Engineer: The target is a DUF3168 domain-containing protein from Bifidobacterium.

Target sequence: MSRVAELTEQLTERITEAGHGLILQVTTDPSLVKPSPGKVSLVIMPPYIAWDGWELEPNVTFKILAVAGTANTNTRGYDLILEAMDIMHQADVNMATATPVGFDLAGAGTLAAYEITLNPM

Starting antibody Fv: VH: QVQLVQSGAEVKKPGASVKVSCKASGYTFTDDYMHWVRQAPGQGLEWMGYIEPEDGETSYHQNFKDRVTMTRDTSISTAYMELSRLRSDDTAVYYCARMPYSGGPPGSFDIWGQGTTVTVSS VL: DIVMSQSPSSLSASVGDRVTITCKSSQSLYNKYTGKDDLAWYQQKPGKSPKLLIYWASTRASGVPDRFSGSGSGTDFTLTISSLQPEDFATYYCQQLIGPPTFGQGTKLEIK

The predicted pose of the binder on its target:
Amino acid sequence: MSRVAELTEQLTERITEAGHGLILQVTTDPSLVKPSPGKVSLVIMPPYIAWDGWELEPNVTFKILAVAGTANTNTRGYDLILEAMDIMHQADVNMATATPVGFDLAGAGTLAAYEITLNPM
Amino acid sequence: QVQLVQSGAEVKKPGASVKVSCKASGYTFTDDYMHWVRQAPGQGLEWMGYIEPEDGETSYHQNFKDRVTMTRDTSISTAYMELSRLRSDDTAVYYCARMPYSGGPPGSFDIWGQGTTVTVSS
Amino acid sequence: DIVMSQSPSSLSASVGDRVTITCKSSQSLYNKYTGKDDLAWYQQKPGKSPKLLIYWASTRASGVPDRFSGSGSGTDFTLTISSLQPEDFATYYCQQLIGPPTFGQGTKLEIK
Repeated sequence: MSRVAELTEQLTERITEAGHGLILQVTTDPSLVKPSPGKVSLVIMPPYIAWDGWELEPNVTFKILAVAGTANTNTRGYDLILEAMDIMHQADVNMATATPVGFDLAGAGTLAAYEITLNPM
Repeated sequence: QVQLVQSGAEVKKPGASVKVSCKASGYTFTDDYMHWVRQAPGQGLEWMGYIEPEDGETSYHQNFKDRVTMTRDTSISTAYMELSRLRSDDTAVYYCARMPYSGGPPGSFDIWGQGTTVTVSS
Repeated sequence: DIVMSQSPSSLSASVGDRVTITCKSSQSLYNKYTGKDDLAWYQQKPGKSPKLLIYWASTRASGVPDRFSGSGSGTDFTLTISSLQPEDFATYYCQQLIGPPTFGQGTKLEIK
């Protein structure tokens, strides 16, 4: 199993264990997102990888897309994701930045979402 | 076997209401969105709205927003569409259609009900 | 609403012909997170409900014959039937699902 695959699995397990009740799913495939009202879905995107030296383990920078299951008619969806970030923090997910974005869902319009970049692992 | 079975044909007078049912089987009803689409005689397909069956949240096309109500009963895996203040130009076949998020092709209406003919005449 | 324009509105063709139907959207249907175009094609025979043929612009649904193919991206899409069969007499609809769904007006295919 590659180091990226191992890190992805560890990240998934850590968030899933901490996110009971609020985090609906953690997936690596954005086409499988099933957002549900009052819940947050997380997508672990393919990471950025940087080798600073040939003898060193690479730096792996993950990006997580957090999608609220709430339509973008007010700030409620973004507030749910902020709560999910608190859970991720408590699970030792080392977040560097978070940027609000929209996630288009067929038949539902645009859902509230954040692109979350982690510090290098 | 995934299947959507709708209630039977209805004949209504202008000003009345109609409620069409759509019973789902062969999948977990609350996993996927249920959409409603109508088709007037000789015409194309017109999207009306959807319901998210787990919590009952709905979104309606603005042409129907004042007259349509979509509901569901999760205990019997059934979605409902009610259209009020019927006019003669509401004469159409009304379809329910599943938009899957698991167990089917996302970004499509993969399973359709057989259709319910609603005729509105004086 | 995203407007979906189909061309032609109708056509007649013979068994064995190659048929193309086009669909143009008023906005891009590309979903940057999935890398797919949220465009589907449906076949509807008289008196029947629509049947899914193609999703994500080019992915054939299960059980759909190989003669049906979809292509295109962004705003311009094509459904192709490579060798027309008698059972392909139907009306064909494109549909966008990047936002609240809208359908093209339909293309009626008649077999000579």

Analyst: Every structure and binding outcome here is a computational prediction, and none comes from an assay.

Engineer: The first trial is light N31H, numbering sequentially along each chain. Is it predicted to harm or help the complex?

Analyst: It is predicted to help greatly. Light Asn31, in CDR-L1, only grazes the target's Asp104. Histidine rests against both Phe103 and Asp104 on that target strand and hydrogen-bonds to the Asp104 backbone. A flat ring with polar nitrogens seems to suit a spot offering an aromatic neighbour and an accessible backbone. This variant becomes the incumbent.

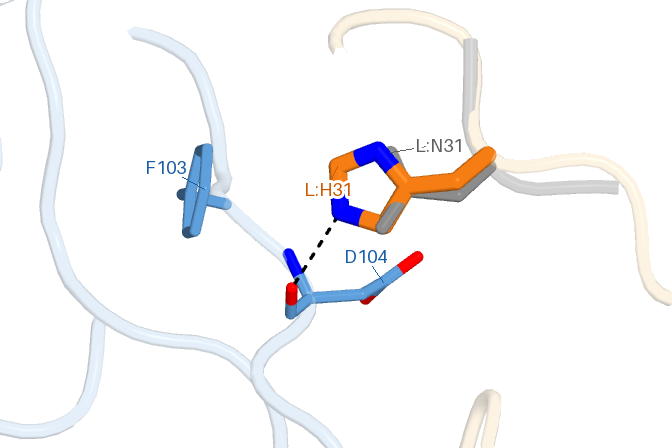
Light N31H beside target Phe103 and Asp104, with the old side chain gray, the new one orange and the target's residues blue. Dashes in these pictures mark polar contacts in a single prediction; the text goes by what most predictions agree on, which may be fewer bonds.

Engineer: Gain, loss or no change in predicted binding from light H31R?

Analyst: A large loss. With arginine, the antibody cannot be placed reliably on the target, so there are no new contacts to interpret. Possibly the long, flexible side chain cannot reproduce histidine's fit against the strand, even with the target's acidic Asp104 nearby. Light His31 stays.

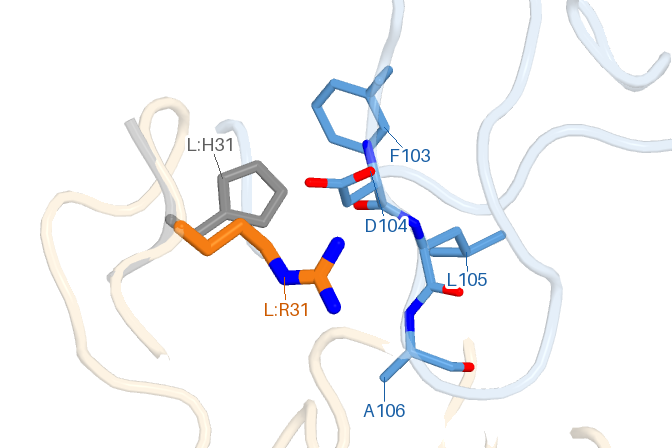
Light H31R laid onto the earlier design's pose, with target Phe103, Asp104, Leu105 and Ala106.

Engineer: Does heavy Y101I show enhanced predicted affinity over the incumbent?

Analyst: No, diminished. Heavy Tyr101, in CDR-H3, lies against the target's Leu105 and hydrogen-bonds to its Ala106 backbone. Isoleucine keeps the Leu105 contact and also meets target Lys34, but its side chain cannot form a hydrogen bond. Nonpolar contact alone appears insufficient, so tyrosine is retained.

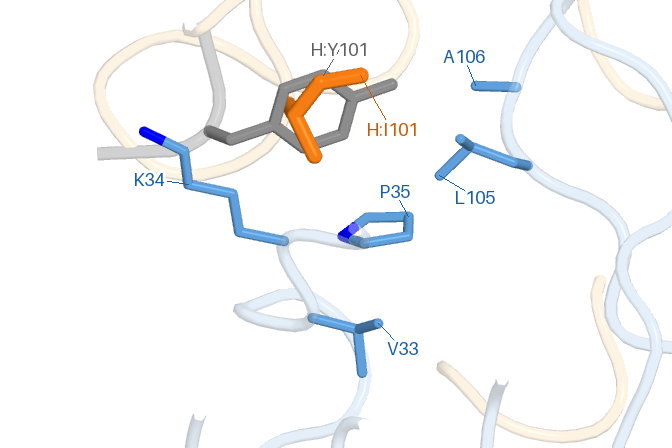
Heavy Y101I with target Lys34, Pro35, Leu105 and Ala106.

Engineer: Determine whether modelled binding rises after light H31E.

Analyst: No, it falls. Histidine's packing and backbone hydrogen bond disappear, and glutamate puts a negative charge close to the target's Asp104. Repulsion probably adds to the cost of losing the ring. The incumbent stands.

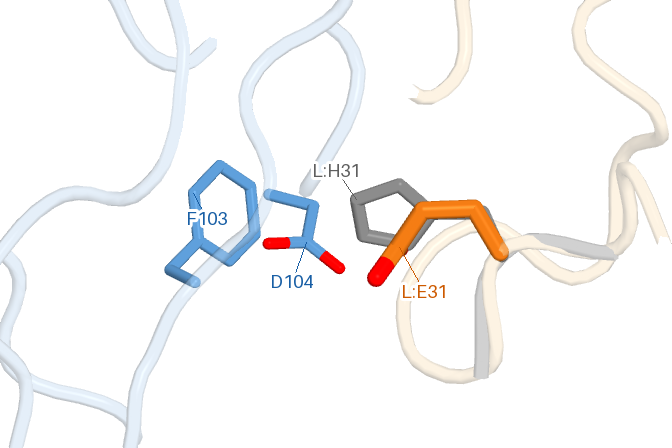
Light H31E next to target Phe103 and Asp104.

Engineer: Is light L97F expected to be harmful or helpful to the complex?

Analyst: Harmful. Light Leu97, in CDR-L3, brushes the target's loop at Ala106 and Gly107, whereas phenylalanine makes fuller contact with Ala106. Those contacts do not explain the decline, though the ring may be awkward to accommodate. Leucine remains.

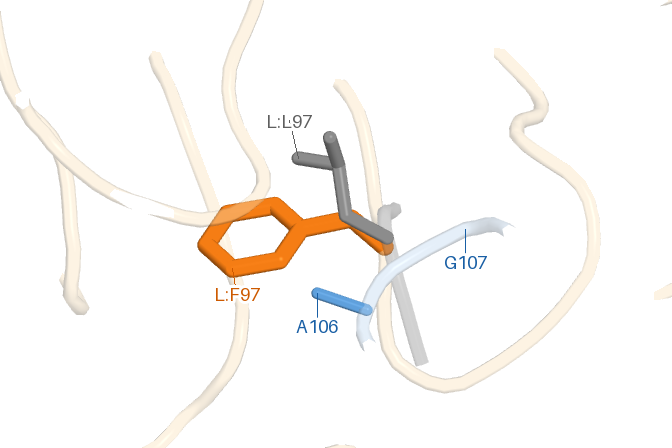
Light L97F with target Ala106 and Gly107.

Engineer: For heavy Y33F, is the prediction a gain, a loss or no change?

Analyst: A gain. Heavy Tyr33, in CDR-H1, contacts the target's Ala108. Phenylalanine keeps that contact and adds target Pro35 and Leu105. All are nonpolar, so removing the hydroxyl plausibly lets the ring settle among them. The incumbent now carries light N31H + heavy Y33F.

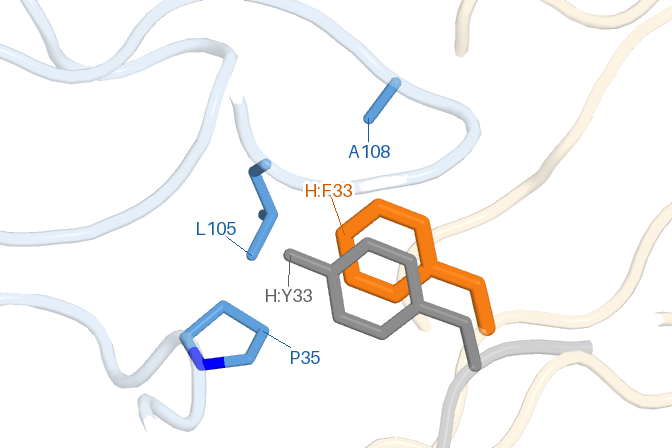
Heavy Y33F among target Pro35, Leu105 and Ala108.

Engineer: Does light T34I enhance computed affinity over that incumbent?

Analyst: No, it diminishes it. At this CDR-L1 position, threonine and isoleucine both sit against the target's helical Pro30 and Ser31. Elsewhere, light Pro100 loses contact with target Ala108. The local contacts offer no explanation, but the bulkier side chain might shift how the light chain sits. Light Thr34 is kept.

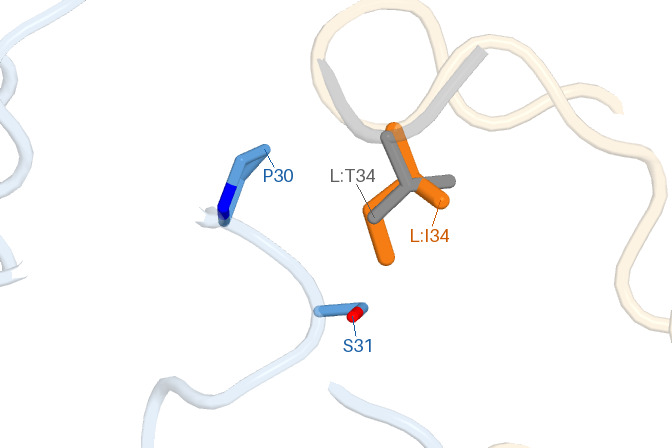
Light T34I beside target Pro30 and Ser31.

Engineer: Tell me whether predicted binding rises after heavy Y101T.

Analyst: No, it falls. In the current incumbent, heavy Tyr101 spans the target's Lys34, Pro35 and Leu105 while bonding to its Ala106 backbone. Threonine retains only Lys34, apparently being too short to bridge the site. Light Leu97 gains contact with target Ala106, but heavy Glu54 parts from target Pro37, and light Pro100 from target Ala108. The change is dropped.

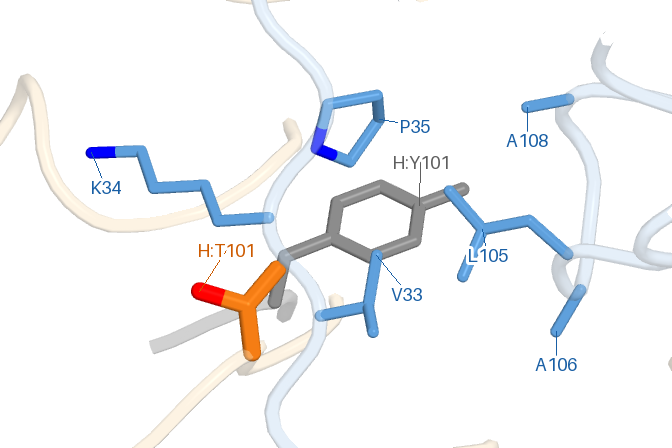
Heavy Y101T with target Lys34, Pro35, Leu105, Ala106 and Ala108.

Engineer: Would heavy F33Q harm or help the modelled complex?

Analyst: Harm it. Heavy Phe33 nestles against the target's Pro35, Leu105 and Ala108, while glutamine only skims its Ala106, Gly107 and Ala108. Heavy Tyr101 also loses its hydrogen bond to target Ala106, and heavy Glu54 its contact with target Pro37. This suggests that a nonpolar ring both suits the patch and steadies the surrounding interface. Phenylalanine stays.

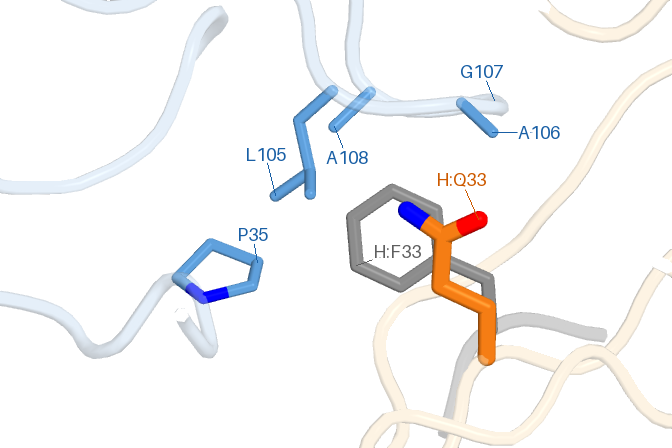
Heavy F33Q with target Pro35 and Leu105 through Ala108.

Engineer: Gain, loss or no change in computed binding from light P101A?

Analyst: Essentially no change. Light Pro101, in CDR-L3, rests on the target's Gly107. Alanine hardly reaches that glycine, but light Leu97 now packs against it, which may compensate. With no clear advantage to alanine, the incumbent keeps proline.

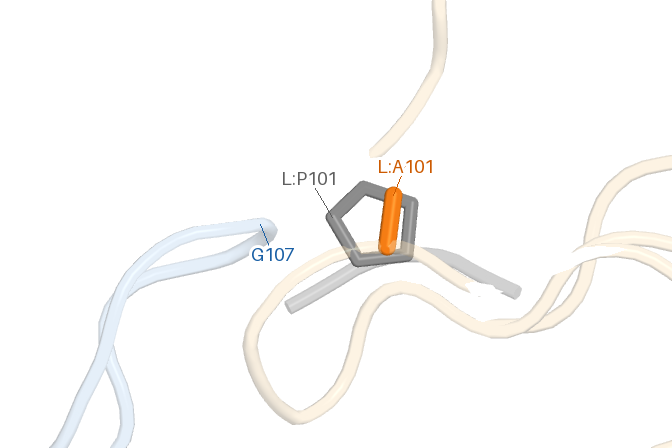
Light P101A beside target Gly107.

Engineer: Does the light Y33R variant have enhanced predicted affinity over the incumbent?

Analyst: No, greatly diminished. Light Tyr33, in CDR-L1, lies against the target's strand residues Leu65, Phe103 and Glu115, and hydrogen-bonds to that glutamate. The arginine variant has no dependable modelled arrangement, so any explanation is tentative. Arginine could in principle pair with the acid, but probably cannot replace an aromatic ring on the hydrophobic surface alongside. Tyrosine remains.

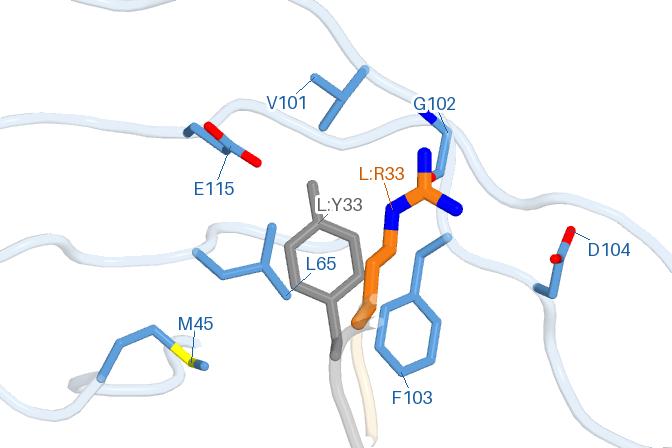
Light Y33R laid onto the earlier design's pose, with target Met45, Leu65, Phe103 and Glu115.

Engineer: Determine whether binding is expected to rise after heavy Y101D.

Analyst: No, it is expected to fall sharply. Aspartate touches the target's Lys34 but gives up Pro35, Leu105 and the bond to the Ala106 backbone. Light Pro100 also leaves target Ala108. Heavy Tyr50 gains a hydrogen bond to that alanine's backbone, and light Leu97 meets target Ala106, without making up the deficit. Partly burying a charge may be why this costs more than threonine does. The incumbent holds.

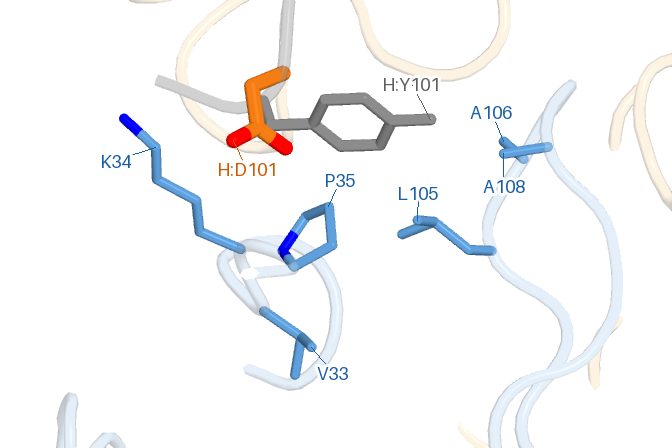
Heavy Y101D with target Lys34, Pro35, Leu105, Ala106 and Ala108.

Engineer: Is heavy Y101W harmful or helpful in the prediction?

Analyst: Harmful. Tryptophan lies along the target's Leu32, Val33 and Lys34, abandoning tyrosine's contacts with Pro35, Leu105 and Ala106. Light Leu97 picks up target Ala106, but heavy Glu54, heavy Met99 and light Pro100 lose target Pro37, Gly107 and Ala108, respectively. Being aromatic is apparently not enough, and tyrosine's shape and hydroxyl placement seem to matter. Heavy Tyr101 stays.

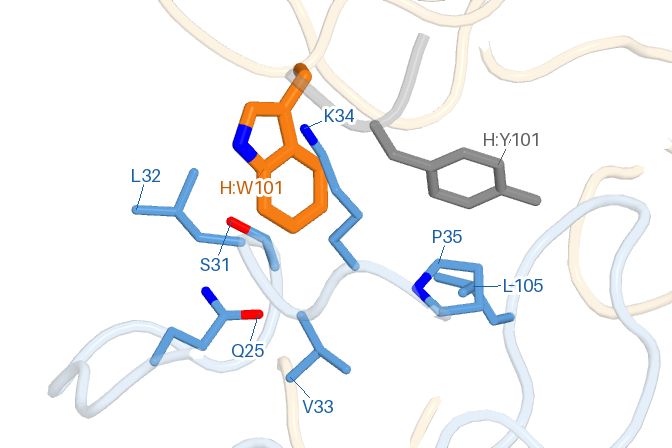
Heavy Y101W with target Leu32, Val33, Lys34, Pro35 and Leu105.

Engineer: Does heavy M99L bring a predicted gain, a loss or no change?

Analyst: A gain. Heavy Met99, in CDR-H3, contacts the target's Ala106 and Gly107. Leucine keeps only Gly107, while heavy Glu54, in CDR-H2, gains a hydrogen bond to target Ser36. The local contacts do not account for the improvement, though a shorter, less flexible side chain may let the loops seat better. This variant becomes the incumbent.

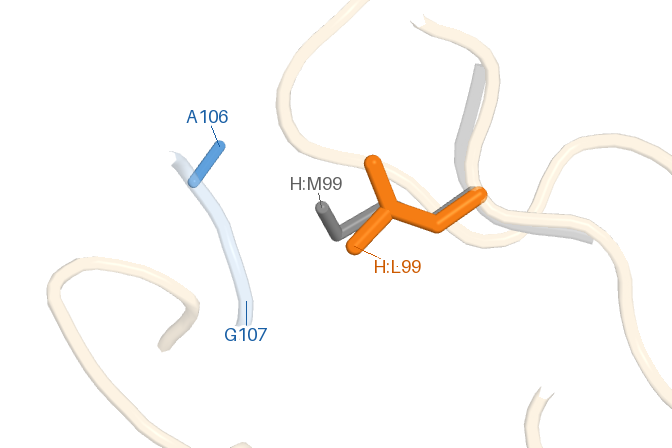
Heavy M99L beside target Ala106 and Gly107.

Engineer: Which design is best overall?

Analyst: The one carrying light N31H + heavy Y33F + heavy M99L. It is predicted to bind far better than the start, and its interface is modelled with confidence.

Its sequence: VH: QVQLVQSGAEVKKPGASVKVSCKASGYTFTDDFMHWVRQAPGQGLEWMGYIEPEDGETSYHQNFKDRVTMTRDTSISTAYMELSRLRSDDTAVYYCARLPYSGGPPGSFDIWGQGTTVTVSS VL: DIVMSQSPSSLSASVGDRVTITCKSSQSLYHKYTGKDDLAWYQQKPGKSPKLLIYWASTRASGVPDRFSGSGSGTDFTLTISSLQPEDFATYYCQQLIGPPTFGQGTKLEIK

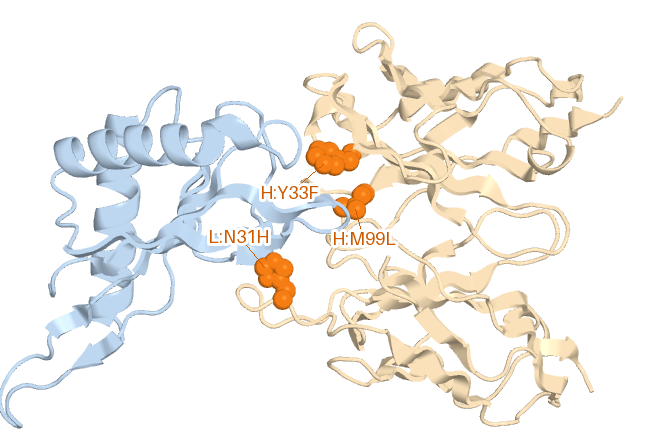
The whole complex, with the target pale blue, the binder pale orange and the side chains from light N31H + heavy Y33F + heavy M99L as orange spheres.

Engineer: What does this target want from a binder?

Analyst: The predictions favor rings fitted around the target's Phe103 to Ala108 stretch and its nearby Lys34 and Pro35. Where a hydrogen-bond partner is available, they favor a ring with a polar group: light His31 for the target's Asp104 backbone, heavy Tyr101 for its Ala106 backbone, and light Tyr33 for its Glu115. Against the target's nonpolar Pro35 and Leu105, heavy Phe33 fares better than tyrosine or glutamine.

Near target Gly107, they prefer leucine to methionine at heavy position 99 and to phenylalanine at light position 97, while light position 101 accepts proline or alanine. Threonine is preferred to isoleucine at light position 34. The modelled interface also includes a salt bridge from heavy Asp31 to target Lys34 and hydrogen bonds from heavy Glu52 to target Thr70 and Asn72, though no trial tests their importance.

The predictions argue against replacing heavy Tyr101 with either the smaller side chains tried or tryptophan. Above all, they disfavor trading the rings at light His31, light Tyr33 or heavy Tyr101 for charged side chains, even when the target has an opposite charge nearby.